How does a small protein grip a surface that mixes charge, grease and exposed backbone? The site on this target, a DUF306 domain-containing protein from Mesorhizobium, offers strands carrying arginines and small residues, followed by a methionine-rich loop. Each of these groups trades water for a partner differently, and a binder has to suit them together. All structures and binding effects described here are computed, and none is measured.

The target sequence is: MFSILLVQAGSKNAEEASGVSLAGTEWRVLELDGKSADTNVTSTLVFDADGAVSGNGGCNAFRGDVDIEGTTMKFGRLASTMMACEDAKSVQEAVFHAALSQTAAYSVQDGNLMLVDAAGKTVARLGAV

The starting design, a 63-residue minibinder, is: GLATVTLDGKEVEAELPDSVLPSEYYKEEDNIITFDGKEYIVFVAPNEDDPTKYDYFLEPKDQ

Predicted starting complex, target first:
């Protein structure tokens, strides 16, 4: 029995701690694999209603689905446009998509969305837009 | 060439340009096709059953 349940004043706090309500939020990549994102490359992730996601990898728009149960998070297959861009955009896009594919869990800390792999390593940190 | 694409959850045949593959710098409109009098953006994903094939999805460009 964990003491955290004894503080039931404001059930809203328990729901916020679970991170259930990502729908309708937009995020911008700040770090990938512990390295700062290129400030000239914008990578984004949008959580739509119904488990759909969208965004831009840095060069190409993408679409797909995400399965979220509690704090577990698993992205499905992503579809994207097929534009060629300069190396900085293409490199960041590849690393971002790799981070999405490795994601097994998430947390929200101080306005940041942290994507975490199965080993507990943070693979992406995103800021609220 | 003619390809099977997904539009609103239904499979239809649409003409896709041979130049869907990346080259130098492409503009967003290079991923745009016209189908049934409307413009769509083409999204591409690897086929889940055969990695040598692709699935194509159409999304409306604008209203």
């Amino acid at each position: 029995m964990f003491s955290i349940l004894l503080v039931q004043a404001g059930s809203k706090n328990a729901e916020e701690a679970s991170g259930v309500s990502l729908a309708g939020t937009e995020w911008r990549v700040l770090e990938l694999d512990g390295k700062s994102a290129d400030t000239n490359v914008t990578s984004t992730l949008v959580f739509d209603a119904d488990g759909a996601v969208s965004g831009n990898g840095g060069c190409n728009a993408f679409r797909g689905d995400v399965d979220i149960e509690g704090t577990t998070m698993k992205f499905g297959r992503l579809a994207s446009t097929m534009m060629a861009c300069e190396d900085a955009k293409s490199v960041q896009e590849a690393v971002f998509h790799a981070a999405l594919s490795q994601t097994a869990a998430y947390s929200v800390q101080d306005g940041n969305l942290m994507l975490v792999d199965a080993a507990g390593k943070t693979v992406a940190r995103l800021g609220a837009v | 060439g003619l390809a099977t694409v997904t539009l609103d959850g239904k499979e239809v045949e649409a003409e896709l340009p041979d130049s869907v593959l990346p080259s130098e710098y492409y503009k967003e409109e290079d991923n745009i096709i016209t189908f049934d009098g409307k413009e769509y953006i083409v999204f591409v994903a690897p086929n889940e059953d055969d990695p040598t094939k692709y699935d194509y999805f159409l999304e409306p460009k604008d209203q």

Binder strands 4 and 5 face target residues A61 to R63 and R77 to S80, while binder loop residues meet the target's T81 to A84. Each candidate is made from the best design so far, the incumbent, and compared with it. Changes always refer to the binder.

## Candidate 1: E28F

Binder loop residue E28 rests against the target's M83. The thing to know about E28F is that it is predicted to leave the interaction about where it is, so the starting design remains the incumbent.

F28 lies against target M82 instead, and its backbone hydrogen bonds with those of M82 and A84. A ring beside methionine is reasonable chemistry, but this looks like an exchange of contacts with no net profit.

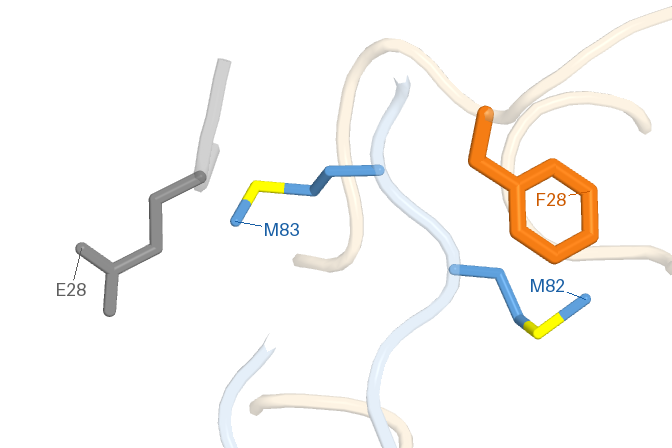
E28F near target M82 and M83, with the two binders superimposed, the old side chain gray, the new one orange and target residues blue. Dashes in these pictures mark polar contacts in a single prediction; only those that persist from model to model count as bonds in the text.

## Candidate 2: Y25D/N31Q/I41Y

In the binder's loops, Y25 grazes target A84, while N31 touches T81 and hydrogen bonds to the M82 backbone. I41, on strand 4, only brushes T81. With Y25D/N31Q/I41Y, the modelled association seems to hold, and the incumbent stays.

Q31 leans on M82 without the hydrogen bond, and neither D25 nor Y41 keeps a steady contact. In this pose, the replaced side chains probably contribute little, although opposing effects could cancel.

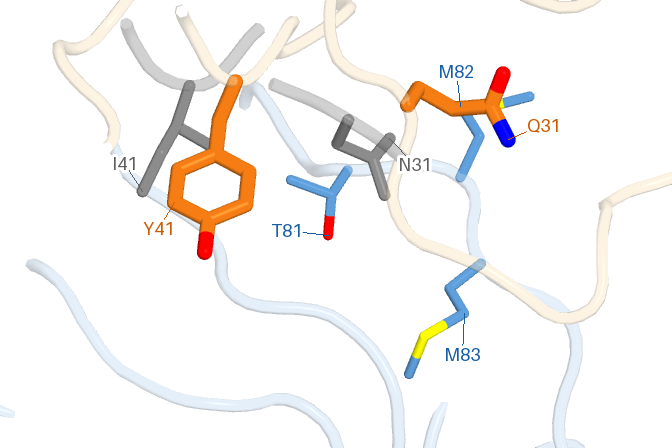
N31Q and I41Y beside target T81, M82 and M83.

## Candidate 3: P22N/S23P/E24P

Binder P22 sits against target M82, and its loop neighbors S23 and E24 have no lasting contact with the target. When introduced into this binder, P22N/S23P/E24P greatly improves predicted binding. This candidate becomes the incumbent, and all three changes carry forward.

N22 lets go, P23 takes over at M82, and P24 meets target A84. The unchanged binder residue Y25 now lies against M83 and hydrogen bonds through its side chain to the M82 backbone. Proline restricts backbone motion and offers a nonpolar ring, so the pair may hold the loop in a shape that presents Y25 well. No single change can take the credit.

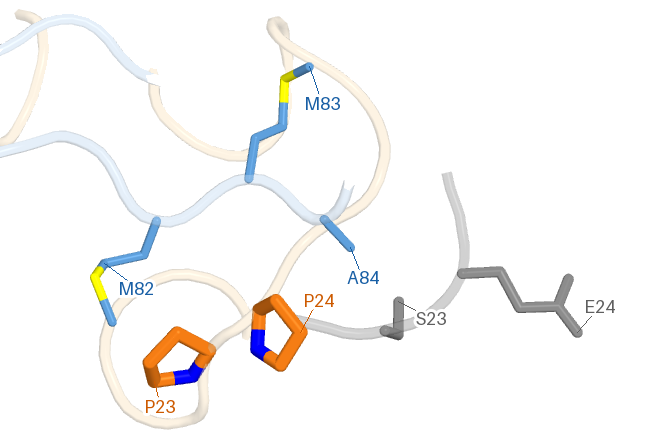
S23P and E24P by target M82, M83 and A84, with the two binders superimposed.

## Candidate 4: P24L/Y25N/A45G

Binder P24 touches target A84. Y25 contacts both methionines, pairs its backbone with M82 and A84, and makes its side-chain bond to M82. On strand 4, A45 nestles against R77 and A79. Honestly, the P24L/Y25N/A45G mutant looks like a large step backward in the predictions, and it is dropped.

The model finds no reliable placement for this binder, so there are no new contacts to read. Losing a proline, an aromatic ring and a strand methyl group could loosen both parts of the interface, but their shares cannot be separated.

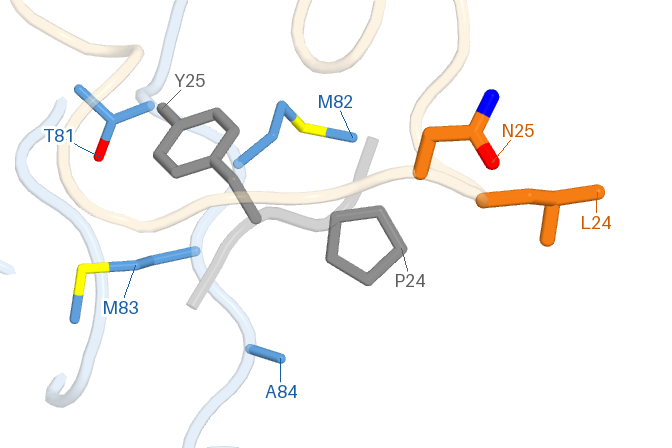
P24L and Y25N superimposed on the earlier pose, near target T81 to A84.

## Candidate 5: F43D

F43, on binder strand 4, spreads across target A61, F62, R63, A79, S80 and T81. Note: F43D is expected to weaken the complex severely, so F43 stays.

Again the binder has no dependable docked position. The ring probably shields a broad patch from water, a job that a short, charged aspartate cannot do. The nearby positive charge of R63 apparently offers too little compensation.

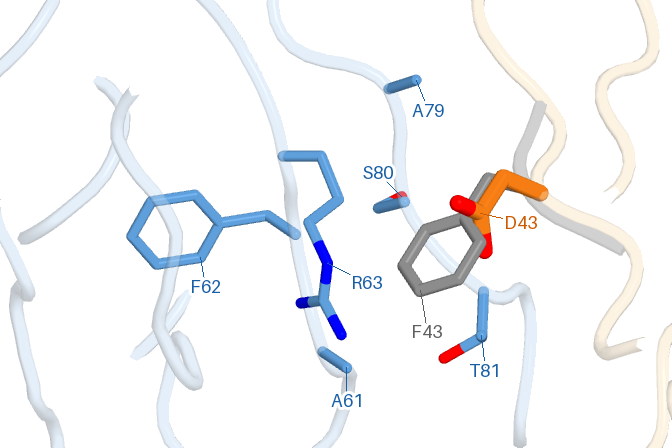
F43D superimposed on the earlier pose, among target A61, F62, R63, A79, S80 and T81.

## Candidate 6: D62N

Binder D62, in a loop near the C terminus, makes no steady target contact. Following D62N, the modelled complex is more stable. This becomes the incumbent, adding N62 to the earlier loop changes.

N62 also stays clear of the target. The change removes a negative charge, but the contacts do not explain the gain.

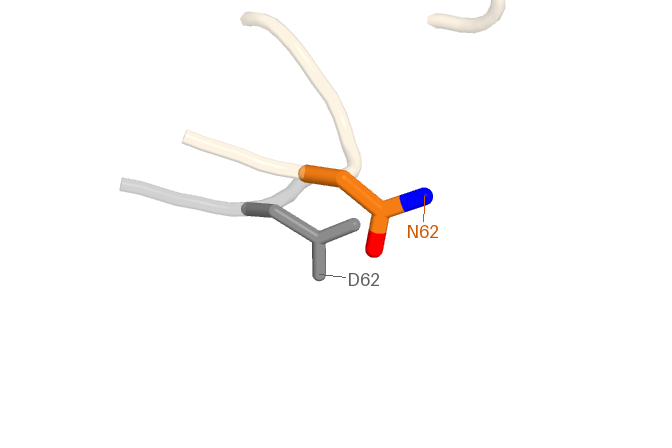
D62N, with no target residue close enough to be drawn.

## Candidate 7: Y26F

Binder loop residue Y26 lies against target A84. The thing to know about Y26F is that it leaves the predicted interaction essentially alone, and the incumbent keeps its tyrosine.

F26 makes the same contact. An alanine methyl group suits either ring, which suggests that the hydroxyl is dispensable here.

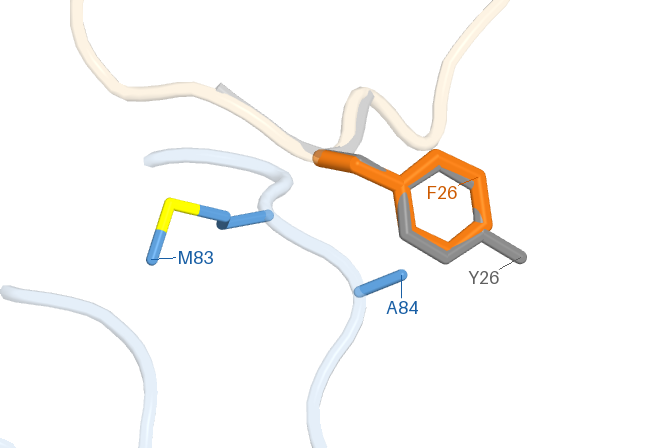
Y26F next to target M83 and A84.

## Candidate 8: D55E

D55, on binder strand 5, presses against target R77 and forms a salt bridge with it. With D55E, the computed association seems much the same, so D55 is retained.

E55 preserves the salt bridge, though the close packing goes. Arginine is long and flexible, and can probably meet a carboxylate at either reach.

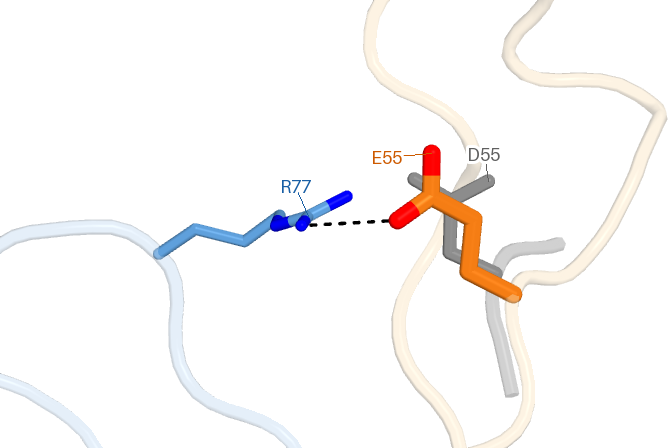
D55E opposite target R77.

## Candidate 9: Y25K

Binder Y25 touches target M82 and M83 and is hydrogen bonded to the backbone at M82 and A84. When introduced into the incumbent, Y25K sharply impairs predicted binding, and it is set aside.

K25 only skims M82 and A84. Binder P24 also loses A84, and a regained contact between binder N31 and target T81 does not make up the difference. A flexible, charged chain is probably a poor substitute for a flat ring against methionines. Candidate 2 tolerates aspartate here, but in the original loop, where Y25 hardly reaches the target. The worth of this position seems to depend on the loop around it.

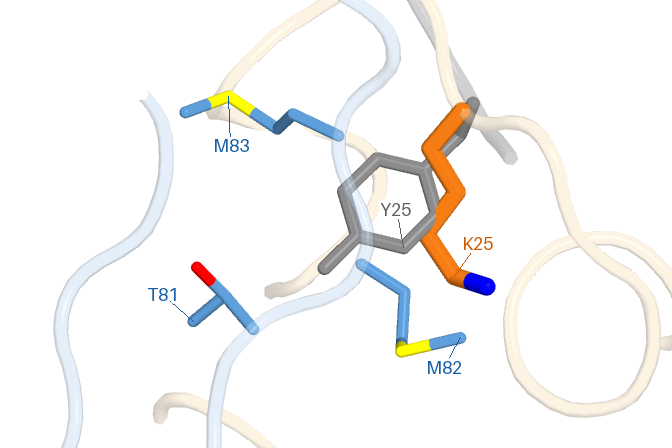
Y25K alongside target T81, M82 and M83.

## Candidate 10: I41L/V44A/P46L

These changes all fall on binder strand 4. I41 has no steady contact, V44 pairs its backbone with target S80 and touches M82, and P46 bonds through its backbone to R77. Honestly, the I41L/V44A/P46L mutant looks like a wash in the model, and the incumbent stands.

A44 and L46 keep those interactions, L41 stays out of contact, and binder Y54 now reaches M82. Backbone hydrogen bonds can survive a side-chain swap, which likely explains the tolerance.

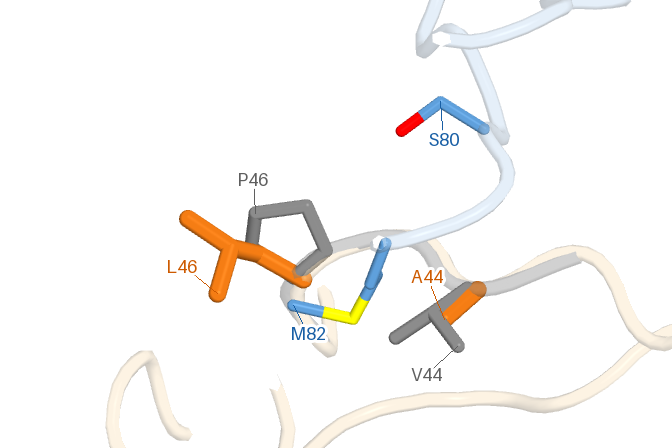
V44A and P46L with target S80 and M82.

## Candidate 11: E59L

E59, on binder strand 5, lies along target R63 and forms a salt bridge with it. Note: E59L is expected to weaken the complex greatly, and it is not kept.

L59 still touches R63, but the salt bridge is gone. Leucine can cover the arginine's carbon chain while offering its charged tip nothing, so the missing carboxylate is the likely cause.

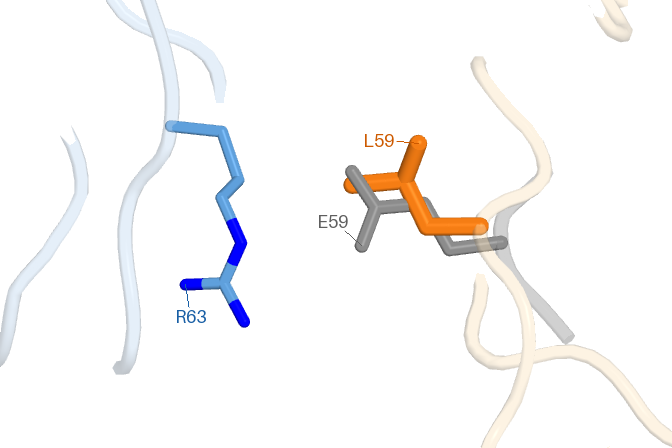
E59L opposite target R63.

## Candidate 12: P23R/P24A/E59N

Binder P23 and P24 touch target M82 and A84 respectively, and E59 pairs with R63. Following P23R/P24A/E59N, the complex is predicted to be less stable, so the incumbent is unchanged.

R23 still meets M82, but A24 loses hold of the target. Binder Y25 gives up its backbone pairing with M82 and gains a bond to the M83 backbone. N59 touches R63 without a salt bridge. Either the altered loop or the lost charge could be responsible. The decline is smaller than with E59L, perhaps because a polar amide is a better neighbor for arginine than leucine is.

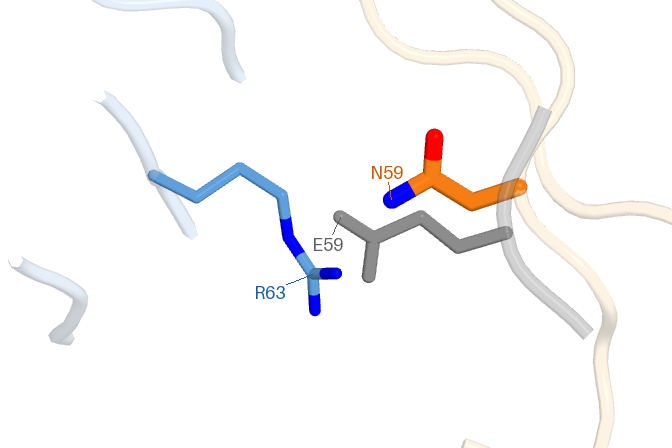
E59N facing target R63.

## Candidate 13: V42T/V44N/N47E

On binder strand 4, V42 brushes target S80 and T81, while V44 bonds to the S80 backbone and touches M82. Loop residue N47 grazes R77. The thing to know about V42T/V44N/N47E is that it makes little difference to the computed interaction, and none of it carries forward.

T42 and E47 remain marginal, with no salt bridge from E47 to R77. N44 keeps both of valine's interactions, and binder Y54 again reaches M82. Position 44 thus accepts alanine or asparagine in these combinations, consistent with a mainly backbone role.

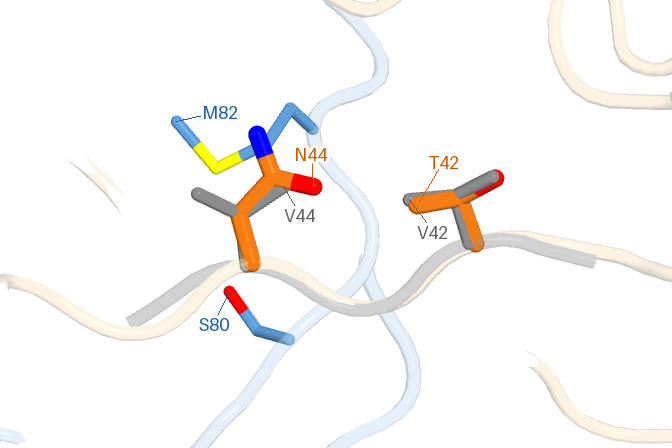
V42T and V44N near target S80 and M82.

## Candidate 14: E48L

Binder loop residue E48 rests on target R77 without a salt bridge. With E48L, the predicted association seems to hold steady, and E48 stays.

L48 rests on R77 too. The same swap is costly at position 59, where it breaks an ion pair. Here the glutamate probably supplies mostly contact surface, which leucine can match.

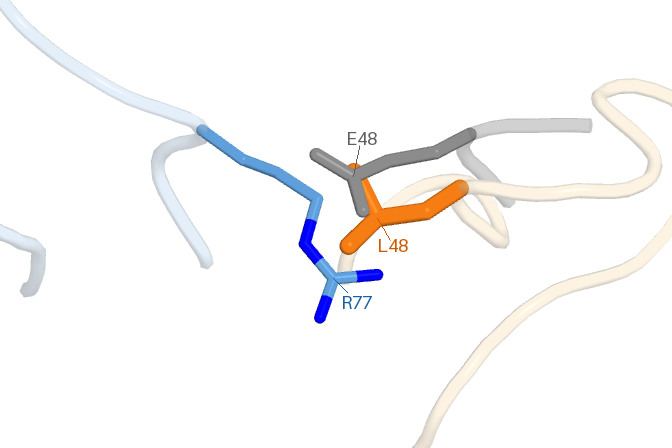
E48L beside target R77.

## Candidate 15: Y25I/E28V/D55E

Binder Y25 engages both target methionines and the loop backbone, E28 touches M83, and D55 pairs with R77. When introduced together, Y25I/E28V/D55E badly impair modelled binding, and the incumbent remains.

I25 keeps the backbone pairing and the M83 contact, but loses both the side-chain hydrogen bond and the packing at M82. V28 still touches M83, and E55 retains the salt bridge. Since D55E is neutral alone and Y25K is damaging alone, Y25I is the leading suspect, though it is not isolated. A nonpolar side chain by itself may not be enough here.

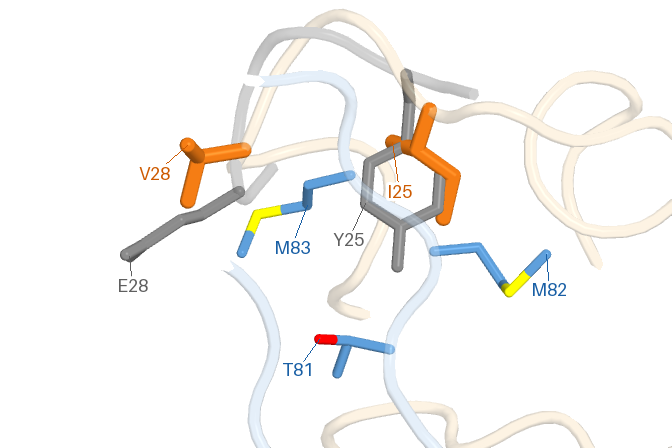
Y25I and E28V by target T81, M82 and M83.

## Candidate 16: E59D

Binder E59 provides both packing and a counter-charge for target R63. Honestly, the E59D mutant looks like an even trade in the predictions, so E59 is kept.

D59 maintains both the contact and the salt bridge. Set beside leucine and asparagine, it suggests that negative charge matters more than length at this position.

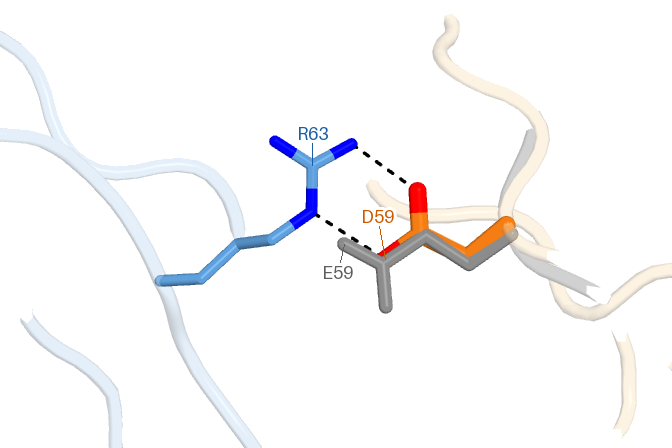
E59D next to target R63.

## What the target wants

The best design overall is candidate 6, which carries P22N/S23P/E24P/D62N. It is predicted to bind far better than the starting design, with a confidently modelled interface.

Its sequence is: GLATVTLDGKEVEAELPDSVLNPPYYKEEDNIITFDGKEYIVFVAPNEDDPTKYDYFLEPKNQ

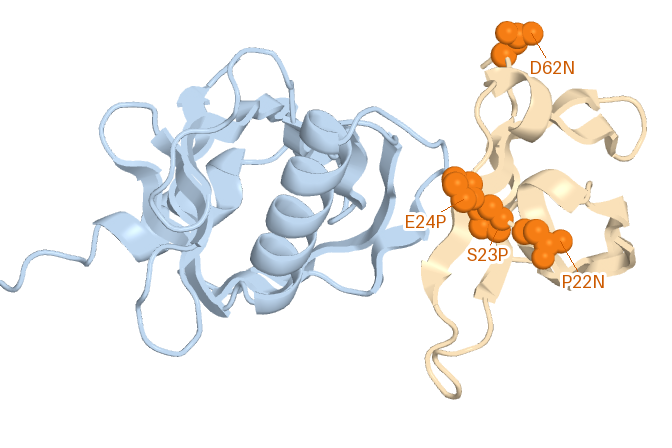
The final complex, with the target pale blue, the binder pale orange and the side chains that differ from the start as orange spheres.

The predictions favor a binder with a broad aromatic side chain at position 43, covering the target's strands, and a tyrosine at 25, engaging M82, M83 and the loop backbone. The tyrosine appears to count once the preceding loop, here N22, P23 and P24, presents it. Target R63 calls for glutamate or aspartate at binder position 59, and either acid at 55 pairs with R77. Asparagine at 62 is preferred, for reasons the contacts do not reveal.

Binder positions 44 and 46 seem to serve mainly through backbone bonds and tolerate other side chains, as do the lighter contacts at 26 and 48. The predictions argue against aspartate at 43, replacing Y25 in the proline-bearing loop, and leaving R63 without its acidic partner. Removing the prolines is also suspect, although that is only tested alongside other changes.